# Refining a Helical Minibinder Against a Glutamine Amidotransferase-like Domain

The site considered here poses a mixed chemical problem. Within a small area, the target presents an exposed lysine, a tyrosine, a stretch of phenylalanine and proline, and several acidic side chains. A binder must therefore bury greasy surface while answering charge of both signs, and it must do so largely from one helix. The target was the type 1 glutamine amidotransferase-like domain-containing protein from Actinobacillus equuli, and the binder was an 83-residue helical minibinder.

Target sequence: MQLFLCSYFAGIVDIFKDQMQPKMNGKKVLFIPTAAKVEKYDGYVDEAQIAFEKLGLQVQILDISEASEDDIKREMGKAAILYVSGGNTFYLLSELKKKNLLPFIRSCIDLGMVYVGESAGAIIASQDVSYISIMDDVVFGDKLGDFSALDIVEFNVLPHYGEFPFKEATQEILDIYGKVLNLIPINNAEAIVVNNGSYKILE

Starting binder sequence: MREKEILEKIKRALQYLLQQLEVLERFAKRKLQKYELAARSGSSGSDFEVVIIILKIILEVFAELSEIIEAAIEKVQEELDSM

Backbone model:
């Protein structure tokens, strides 16, 4: 199992390059921008795409909200890397559950697909995402029955820690949930790298 | 060609500003709710009342700025659509 969890992928691309196998050239990234679809600004998605292309990776963009479950699963089964963008965590989770993708993504990761999660994409790696409601608007996940997520790590990522405009919101999340959750705060220059059940925070 | 690139960059900057205002608005609304609840508990009402007034004014300013920025984005998009 190999996971790469960050706040801002374009800011940590050198960490990704150094931690990944050097022969990534020509491999496919299935690039999921769905979380950003309900956001007013999505420049970080374009930056992430450019970053993968500069590494010699083949980017295939696939919007979960528009593609069929069968097409998504077929393309995920071929991908070396699954990238999930930042945006609204609750919208992302809602669209993934609508297409029954959580168990399938776990299976692909268990079989060797690399998971790269940015912001919302990092948050959903945890068991439950309710802790992020101070930062992300829950209205975009109003059809969710619960906030259970990928559950591929035993911690909760707290992205954008100390970063404008989330400085106060991320501190409040840490103050409220830090005693009951294993929160790992990361800023825009840090990444959590998971290898086979252990993790490191790199910058 | 350069005009289109400049208009796209202006649109991106306006969208960024709008997104930042929406995040700040959400946080201000949470603070307002907290102060309104604390004021009902009665422990220091005049101090809480001043903060409540300030937060309401800030939220009105955020709403007005958001409308201006949204209108600007629409105008930029109309120009882009005509090219």
């Amino acid at each position: 199992m190999q996971l790469f969890l960050c706040s801002y992928f374009a800011g940590i691309v050198d960490i990704f390059k150094d931690q990944m196998q050097p022969k990534m050239n020509g491999k496919k990234v299935l690039f999921i921008p769905t979380a950003a679809k309900v956001e007013k600004y999505d420049g970080y998605v374009d930056e992430a795409q450019i970053a993968f292309e500069k590494l010699g990776l083949q980017v295939q963009i696939l919007d979960i909200s528009e593609a069929s479950e069968d097409d998504i699963k077929r393309e995920m089964g071929k991908a070396a890397i699954l990238y999930v963008s930042g945006g609204n965590t609750f919208y992302l989770l809602s669209e993934l559950k609508k297409k029954n993708l959580l168990p399938f993504i776990r299976s692909c990761i268990d079989l060797g697909m690399v998971y790269v999660g940015e912001s919302a994409g990092a948050i959903i790696a945890s068991q439950d995402v309710s802790y992020i409601s101070i930062m992300d608007d829950v209205v975009f996940g109003d059809k969710l029955g619960d906030f259970s997520a990928l559950d591929i790590v035993e911690f909760n990522v707290l992205p954008h820690y100390g970063e404008f405009p989330f400085k106060e919101a991320t501190q409040e999340i840490l103050d409220i949930y830090g005693k009951v959750l294993n929160l790992i705060p990361i800023n825009n220059a840090e990444a959590i790298v998971v290898n086979n059940g252990s993790y490191k925070i790199l910058e | 060609m350069r005009e289109k690139e400049i208009l796209e960059k202006i649109k991106r900057a306006l969208q960024y500003l709008l997104q930042q205002l929406e995040v700040l608005e959400r946080f201000a609304k949470r603070k307002l709710q907290k102060y309104e609840l604390a004021a009902r508990s009665g422990s220091s009402g005049s101090d809480f009342e001043v903060v409540i007034i300030i937060l309401k004014i800030i939220l009105e300013v955020f709403a007005e700025l958001s409308e201006i920025i949204e209108a600007a984005i629409e105008k930029v998009q109309e120009e882009l659509d005509s090219m």

Nothing here was measured: the structures were predicted, and each change in binding reflects how a structure prediction model judged that variant's interface. In every trial, swaps were made on the best design so far, called the parent.

In the starting model, helix 1 of the binder made the contacts. Arg12 paired with target Asp46, Leu18 lay against Lys40, Val23 and Leu24 covered Phe164, Pro165 and Phe166, and Arg26, Arg30 and Lys34 faced acidic residues.

## 1. Trial 1: F27Y

Residue 27 of the binder lies on helix 1, facing target Glu168 and Ala169. The swap F27Y ranked better than the starting design and was carried forward. Phe27 had only packed against those two residues; Tyr27 kept both, added Ile134 and Glu172, and formed a hydrogen bond with Glu172. A likely reason is that the tyrosine hydroxyl gives an aromatic ring something polar to offer an acidic neighbor.

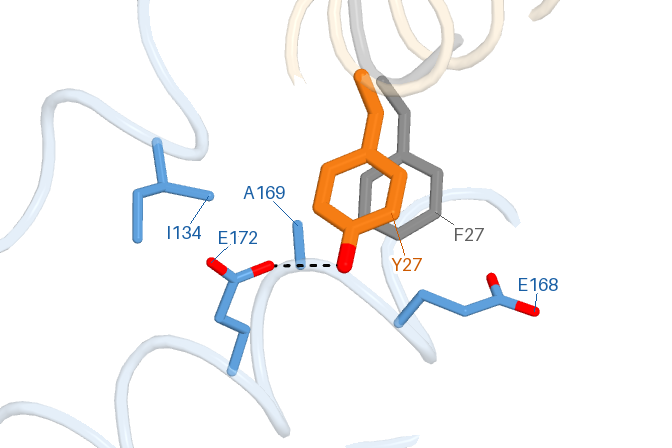
F27Y, with the old side chain in gray, the new one in orange, and target residues Ile134, Glu168, Ala169 and Glu172 in blue. These views use one predicted model apiece and draw its polar contacts as dashes; the discussion ignores those that don't recur across predictions.

## 2. Trial 2: E22P and L24A

Both swaps fall in the middle of helix 1. Together, E22P and L24A were strongly disfavored by the calculation, and the parent was kept. In the parent, Glu22 formed a salt bridge with target Lys40, while Leu24 packed on Phe164 and Pro165. With the swaps, neither residue was placed with confidence. Proline tends to disrupt a helix and alanine offers little greasy surface, so either change could have contributed; the trial cannot separate them.

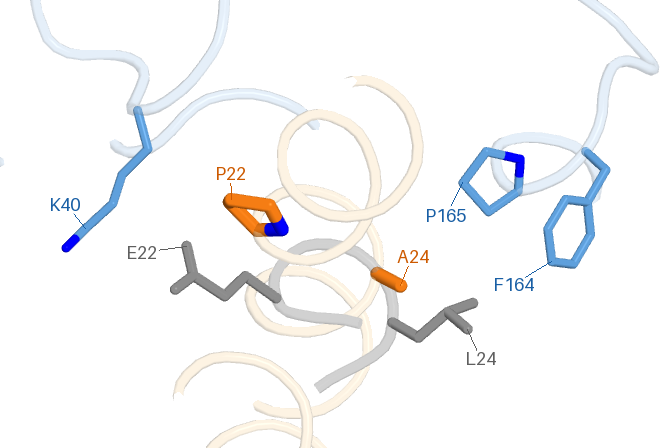
E22P and L24A, shown with target residues Lys40, Phe164 and Pro165.

## 3. Trial 3: Q20V and S46G

Residue 20 is on helix 1 beside target Pro165, whereas residue 46, in helix 2, had no steady target contact. The pair Q20V and S46G was predicted to be advantageous and became the new parent. Gln20 had touched Pro165 alone; Val20 packed on both Phe164 and Pro165. A greasy side chain plausibly suits this nonpolar patch better than an amide, although S46G may have played a part. The gain came despite the loss of a few contacts elsewhere, including the Lys31 salt bridge with Glu172.

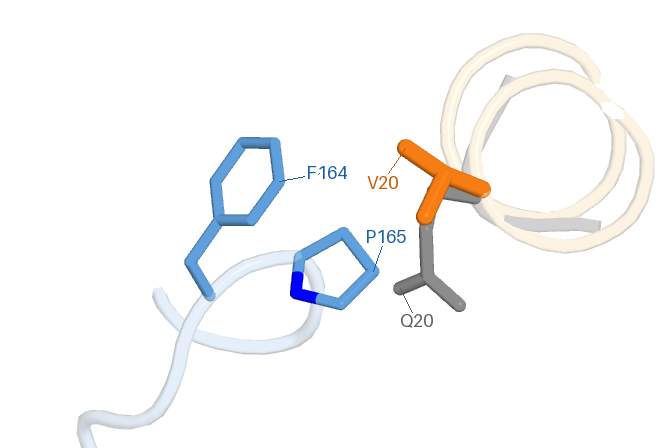
Q20V, shown with target residues Phe164 and Pro165.

## 4. Trial 4: M83L

Met83 is the binder's last residue, away from the target. M83L was predicted to be harmless, ranking level with the parent, which stayed in place. Neither side chain made a steady target contact, which fits an exchange of one greasy residue for another outside the interface. The Glu22 salt bridge with target Lys40 was missing from this model, yet the ranking hardly moved.

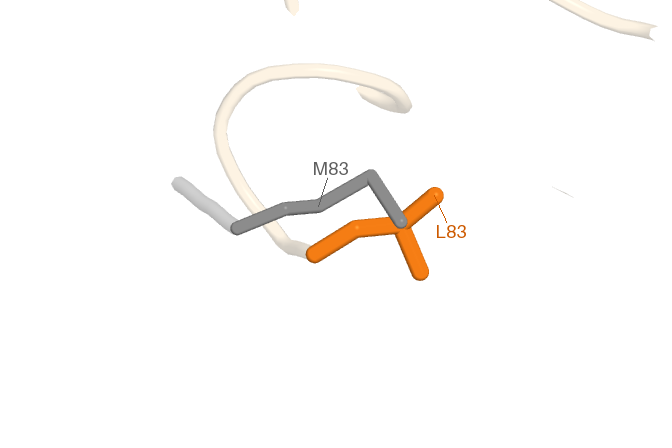
M83L, at a position with no target residue close enough to be drawn.

## 5. Trial 5: S66T

Ser66 sits on helix 2, also without steady target contact. S66T was tolerated, with no real change in predicted affinity, and was not carried forward. Threonine adds just one methyl group and gained no contact of its own. Small losses appeared elsewhere, at Arg26 and Tyr27, without a clear effect on the ranking.

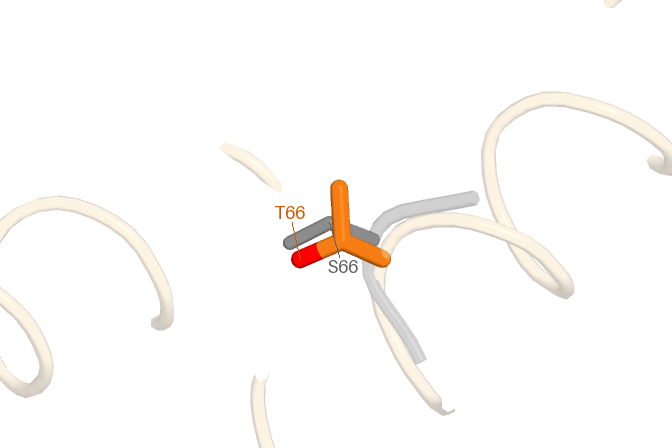
S66T, at a position with no target residue close enough to be drawn.

## 6. Trial 6: R26I

Arg26 lies on helix 1 against a target loop and the helix end beside it. R26I was predicted to be severely damaging, and the parent was retained. Arg26 had made hydrogen bonds to the backbone of target Ser133, Met135 and Asp136 while packing on Asp136 and Asp137. Ile26 still packed on Met135, Asp136 and Asp137 but had no polar group to offer them. Losing both the positive charge and the hydrogen bonds beside two aspartates probably explains much of the fall. Salt bridges made by Glu22 and Arg30 also disappeared.

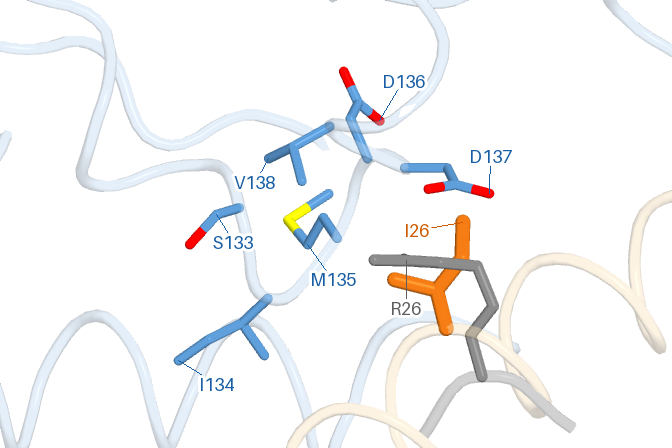
R26I, shown with target residues Ser133, Ile134, Met135, Asp136, Asp137 and Val138.

## 7. Trial 7: R12K and Y27R

These two helix 1 positions both face acidic target residues. R12K and Y27R together left the ranking about level, so the parent stood. Lys12 kept the salt bridges with Asp42 and Asp46 that Arg12 had made. Arg27 gave up the tyrosine's packing on Ile134 and its hydrogen bond with Glu172, but formed salt bridges with Glu168 and Glu172. The new charge pairs may simply have offset what the ring had supplied.

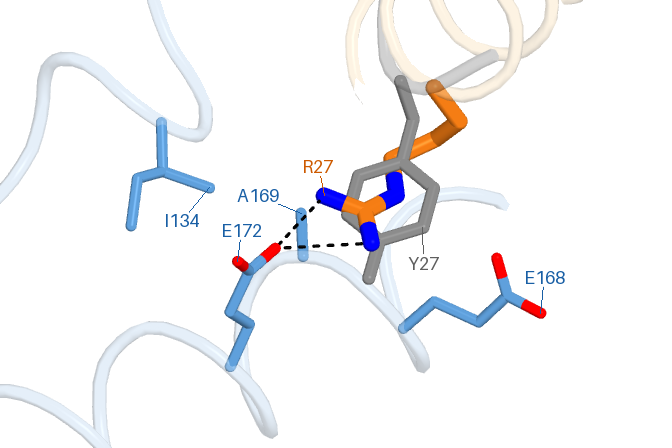
Y27R, shown with target residues Ile134, Glu168, Ala169 and Glu172.

## 8. Trial 8: Q15Y and V23L

Residue 15 faces target Tyr41, and residue 23 faces Pro165 and Phe166. Q15Y and V23L together were expected to reduce affinity, and neither was kept. Tyr15 packed on Lys40 instead of Tyr41, while Leu23 held Phe166 but lost Pro165. Tyr27 also lost its packing on Ile134 and Glu172. The larger side chains may have fitted this surface less well, but the share owed to each is unknown.

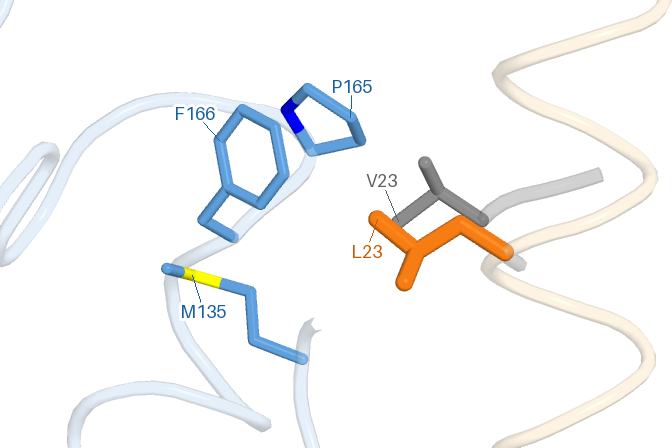
V23L, shown with target residues Met135, Pro165 and Phe166.

## 9. Trial 9: L18K

Leu18 lies on helix 1 against target Lys40. L18K, tested alone, ranked worse, and the parent was unchanged. Both side chains packed on Lys40, so the contact itself survived. What changed was its character: leucine could cover the greasy part of the target lysine, whereas a second lysine probably brought repulsion between like charges.

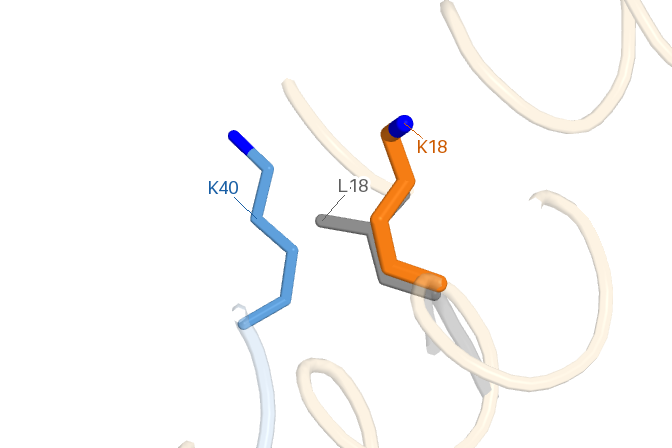
L18K, shown with target residue Lys40.

## 10. Trial 10: Y27N and F62L

This trial returned to residue 27 and paired it with residue 62, on helix 2 and out of steady contact with the target. Y27N and F62L together were favored by the calculation and were carried forward. Asn27 kept only Glu168 of the tyrosine's contacts and lost the hydrogen bond with Glu172. Nearby, however, Arg30 gained a hydrogen bond to the backbone of Ile134, and Lys31 gained a salt bridge with Glu168. A smaller polar residue may have left room for these basic neighbors, though F62L could also have helped.

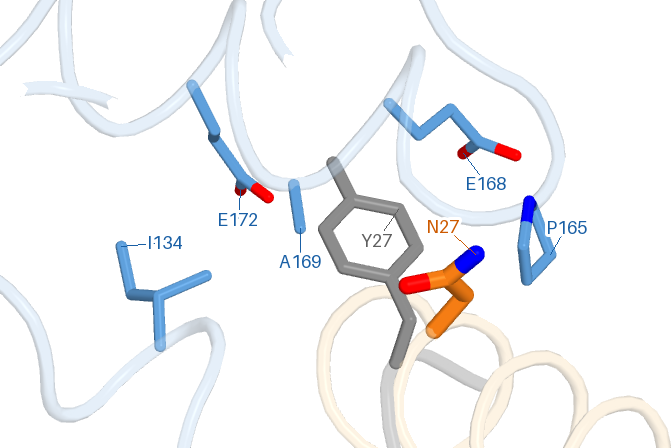
Y27N, shown with target residues Ile134, Pro165, Glu168, Ala169 and Glu172.

## 11. Trial 11: Q19I and E70D

Gln19 is on helix 1 near target Glu39 and Tyr41; Glu70, on helix 2, lies only at the fringe of Lys40. Q19I and E70D together were predicted to be very harmful, and the parent was kept. Ile19 still packed on Tyr41 but lost the hydrogen bond with Glu39, while Asp70 stayed as peripheral as Glu70 had been. The lost hydrogen bond may have contributed, but these contacts do not account for so large a drop.

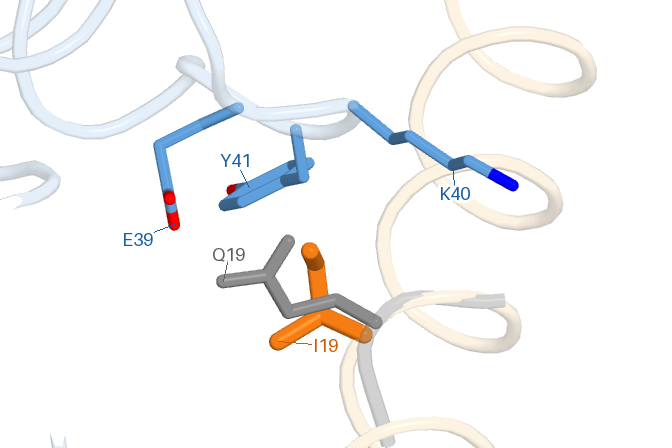
Q19I, shown with target residues Glu39, Lys40 and Tyr41.

## 12. Trial 12: L21F and Q33R

Both residues belong to helix 1 but had no steady target contact. L21F and Q33R together made no real difference to the ranking, and the parent remained. Neither Phe21 nor Arg33 gained a contact, so added bulk and added charge alike seem to count for little where the target is out of reach.

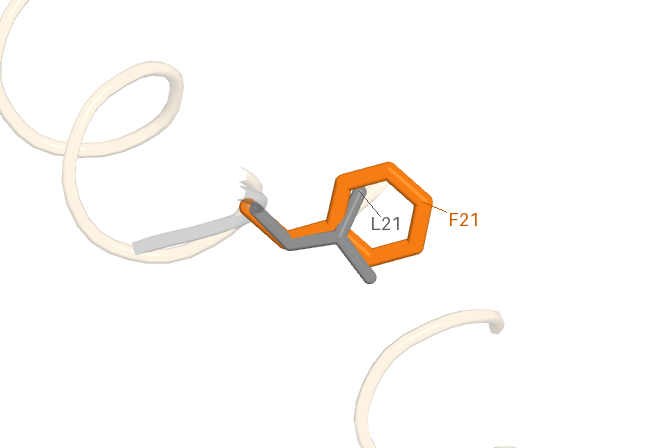
L21F, at a position with no target residue close enough to be drawn.

## 13. Trial 13: Q19M and L24F

Residue 19 was changed again, this time with residue 24, whose leucine had no steady target contact in the current parent. Q19M and L24F together were expected to enhance affinity and became the new parent. Met19 lost the hydrogen bond with Glu39, just as Ile19 had, but packed on Pro165 as well as Tyr41. Phe24 packed on Phe164, and Arg12 gained packing on Tyr41. Wider greasy and aromatic contact is the likely benefit, and it shows that losing the Glu39 hydrogen bond need not be costly. The two swaps were not tested apart.

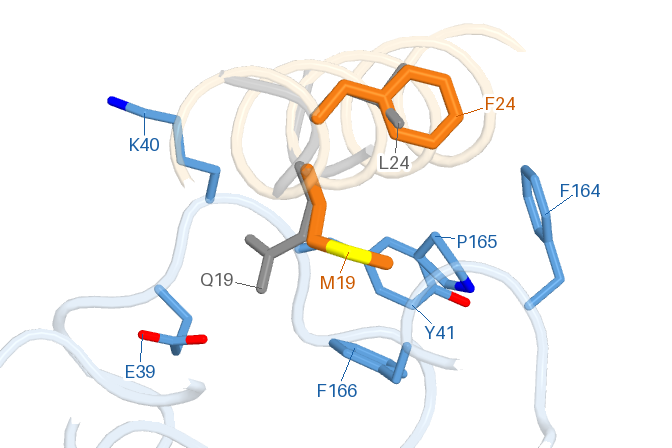
Q19M and L24F, shown with target residues Glu39, Lys40, Tyr41, Phe164, Pro165 and Phe166.

## 14. Trial 14: R12L and E79Q

Arg12 sits on helix 1 near target Asp42 and Asp46, while Glu79, on helix 2, had no steady contact. R12L and E79Q together ranked about the same as the parent, which was retained. Leu12 preserved the packing on Tyr41 and Gly43 but lost both salt bridges. The greasy contact that remained may have been enough to hold the ranking, which suggests that the charge here is dispensable in the model.

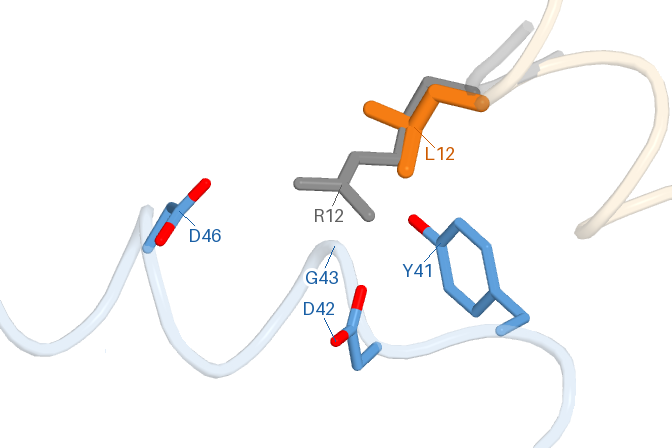
R12L, shown with target residues Tyr41, Asp42, Gly43 and Asp46.

## 15. Trial 15: E22D and A72M

Glu22 pairs with target Lys40 from helix 1, and Ala72 is on helix 2 without steady contact. E22D and A72M together were tolerated without a clear gain, and the parent stayed. Asp22 kept both the packing and the salt bridge with Lys40, consistent with its keeping the negative charge. Met72 found no target contact.

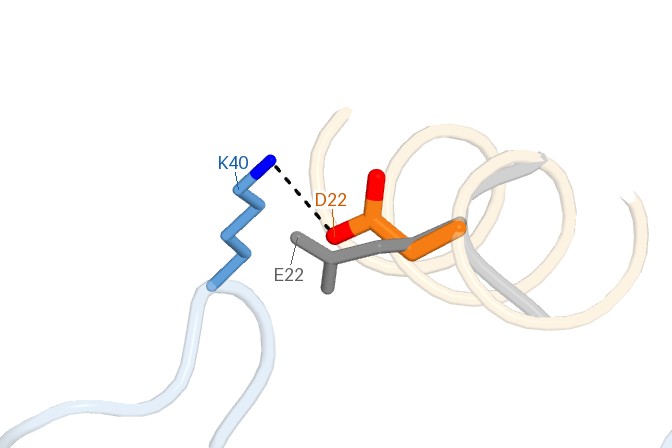
E22D, shown with target residue Lys40.

## 16. The final design

The best design overall was the one from Trial 13. It combines Q19M, Q20V, L24F, S46G and F62L with asparagine at position 27, reached from phenylalanine by way of tyrosine. It ranked far better than the starting design, and its interface was predicted with confidence.

Final binder sequence: MREKEILEKIKRALQYLLMVLEVFERNAKRKLQKYELAARSGSSGGDFEVVIIILKIILEVLAELSEIIEAAIEKVQEELDSM

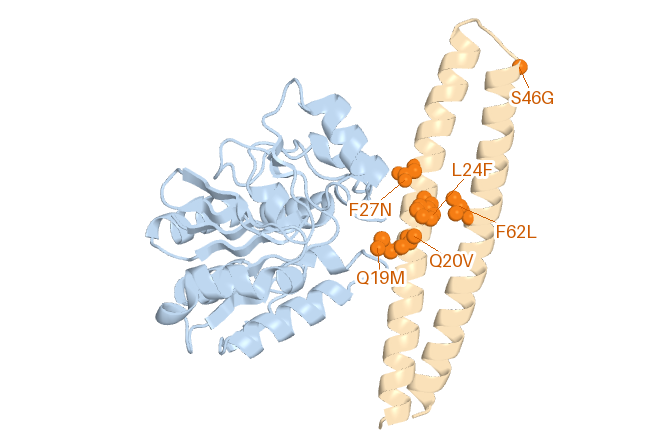
The whole final complex, with the target in pale blue, the binder in pale orange, and the side chains that differ from the start as orange spheres.

## 17. What this target wants from a binder

The predictions favor a single helix that is greasy in its middle and basic toward its end. Against target Tyr41, Phe164, Pro165 and Phe166, they favor nonpolar side chains: valine at 20 and 23, methionine at 19 and phenylalanine at 24. Shape matters too, since isoleucine at 19 appeared in a very poor variant, although E70D accompanied it. The evidence for 20, 23 and 24 likewise comes from paired swaps.

Arg26 has the clearest support, because replacing it alone was predicted to be severely damaging. It needs a basic side chain that can also hydrogen bond to the target backbone near Ser133 and Ile134. Arg30, Lys31 and Lys34 complement Glu168 and Glu172, though none was itself varied. Between them and the target, residue 27 seems to want a polar side chain: tyrosine improved on phenylalanine, arginine roughly matched tyrosine, and asparagine, tested with F62L, ranked higher still.

Around target Lys40, the predictions favor leucine at 18 and an acidic residue at 22, where aspartate served about as well as glutamate. Position 12 is more forgiving, as arginine, lysine and leucine ranked alike in the combinations tried.

The things to avoid are a positive charge at 18, the loss of Arg26, and, more tentatively, proline within helix 1 or a small side chain at 24. Changes out of the target's reach, such as M83L and S66T, did little by themselves.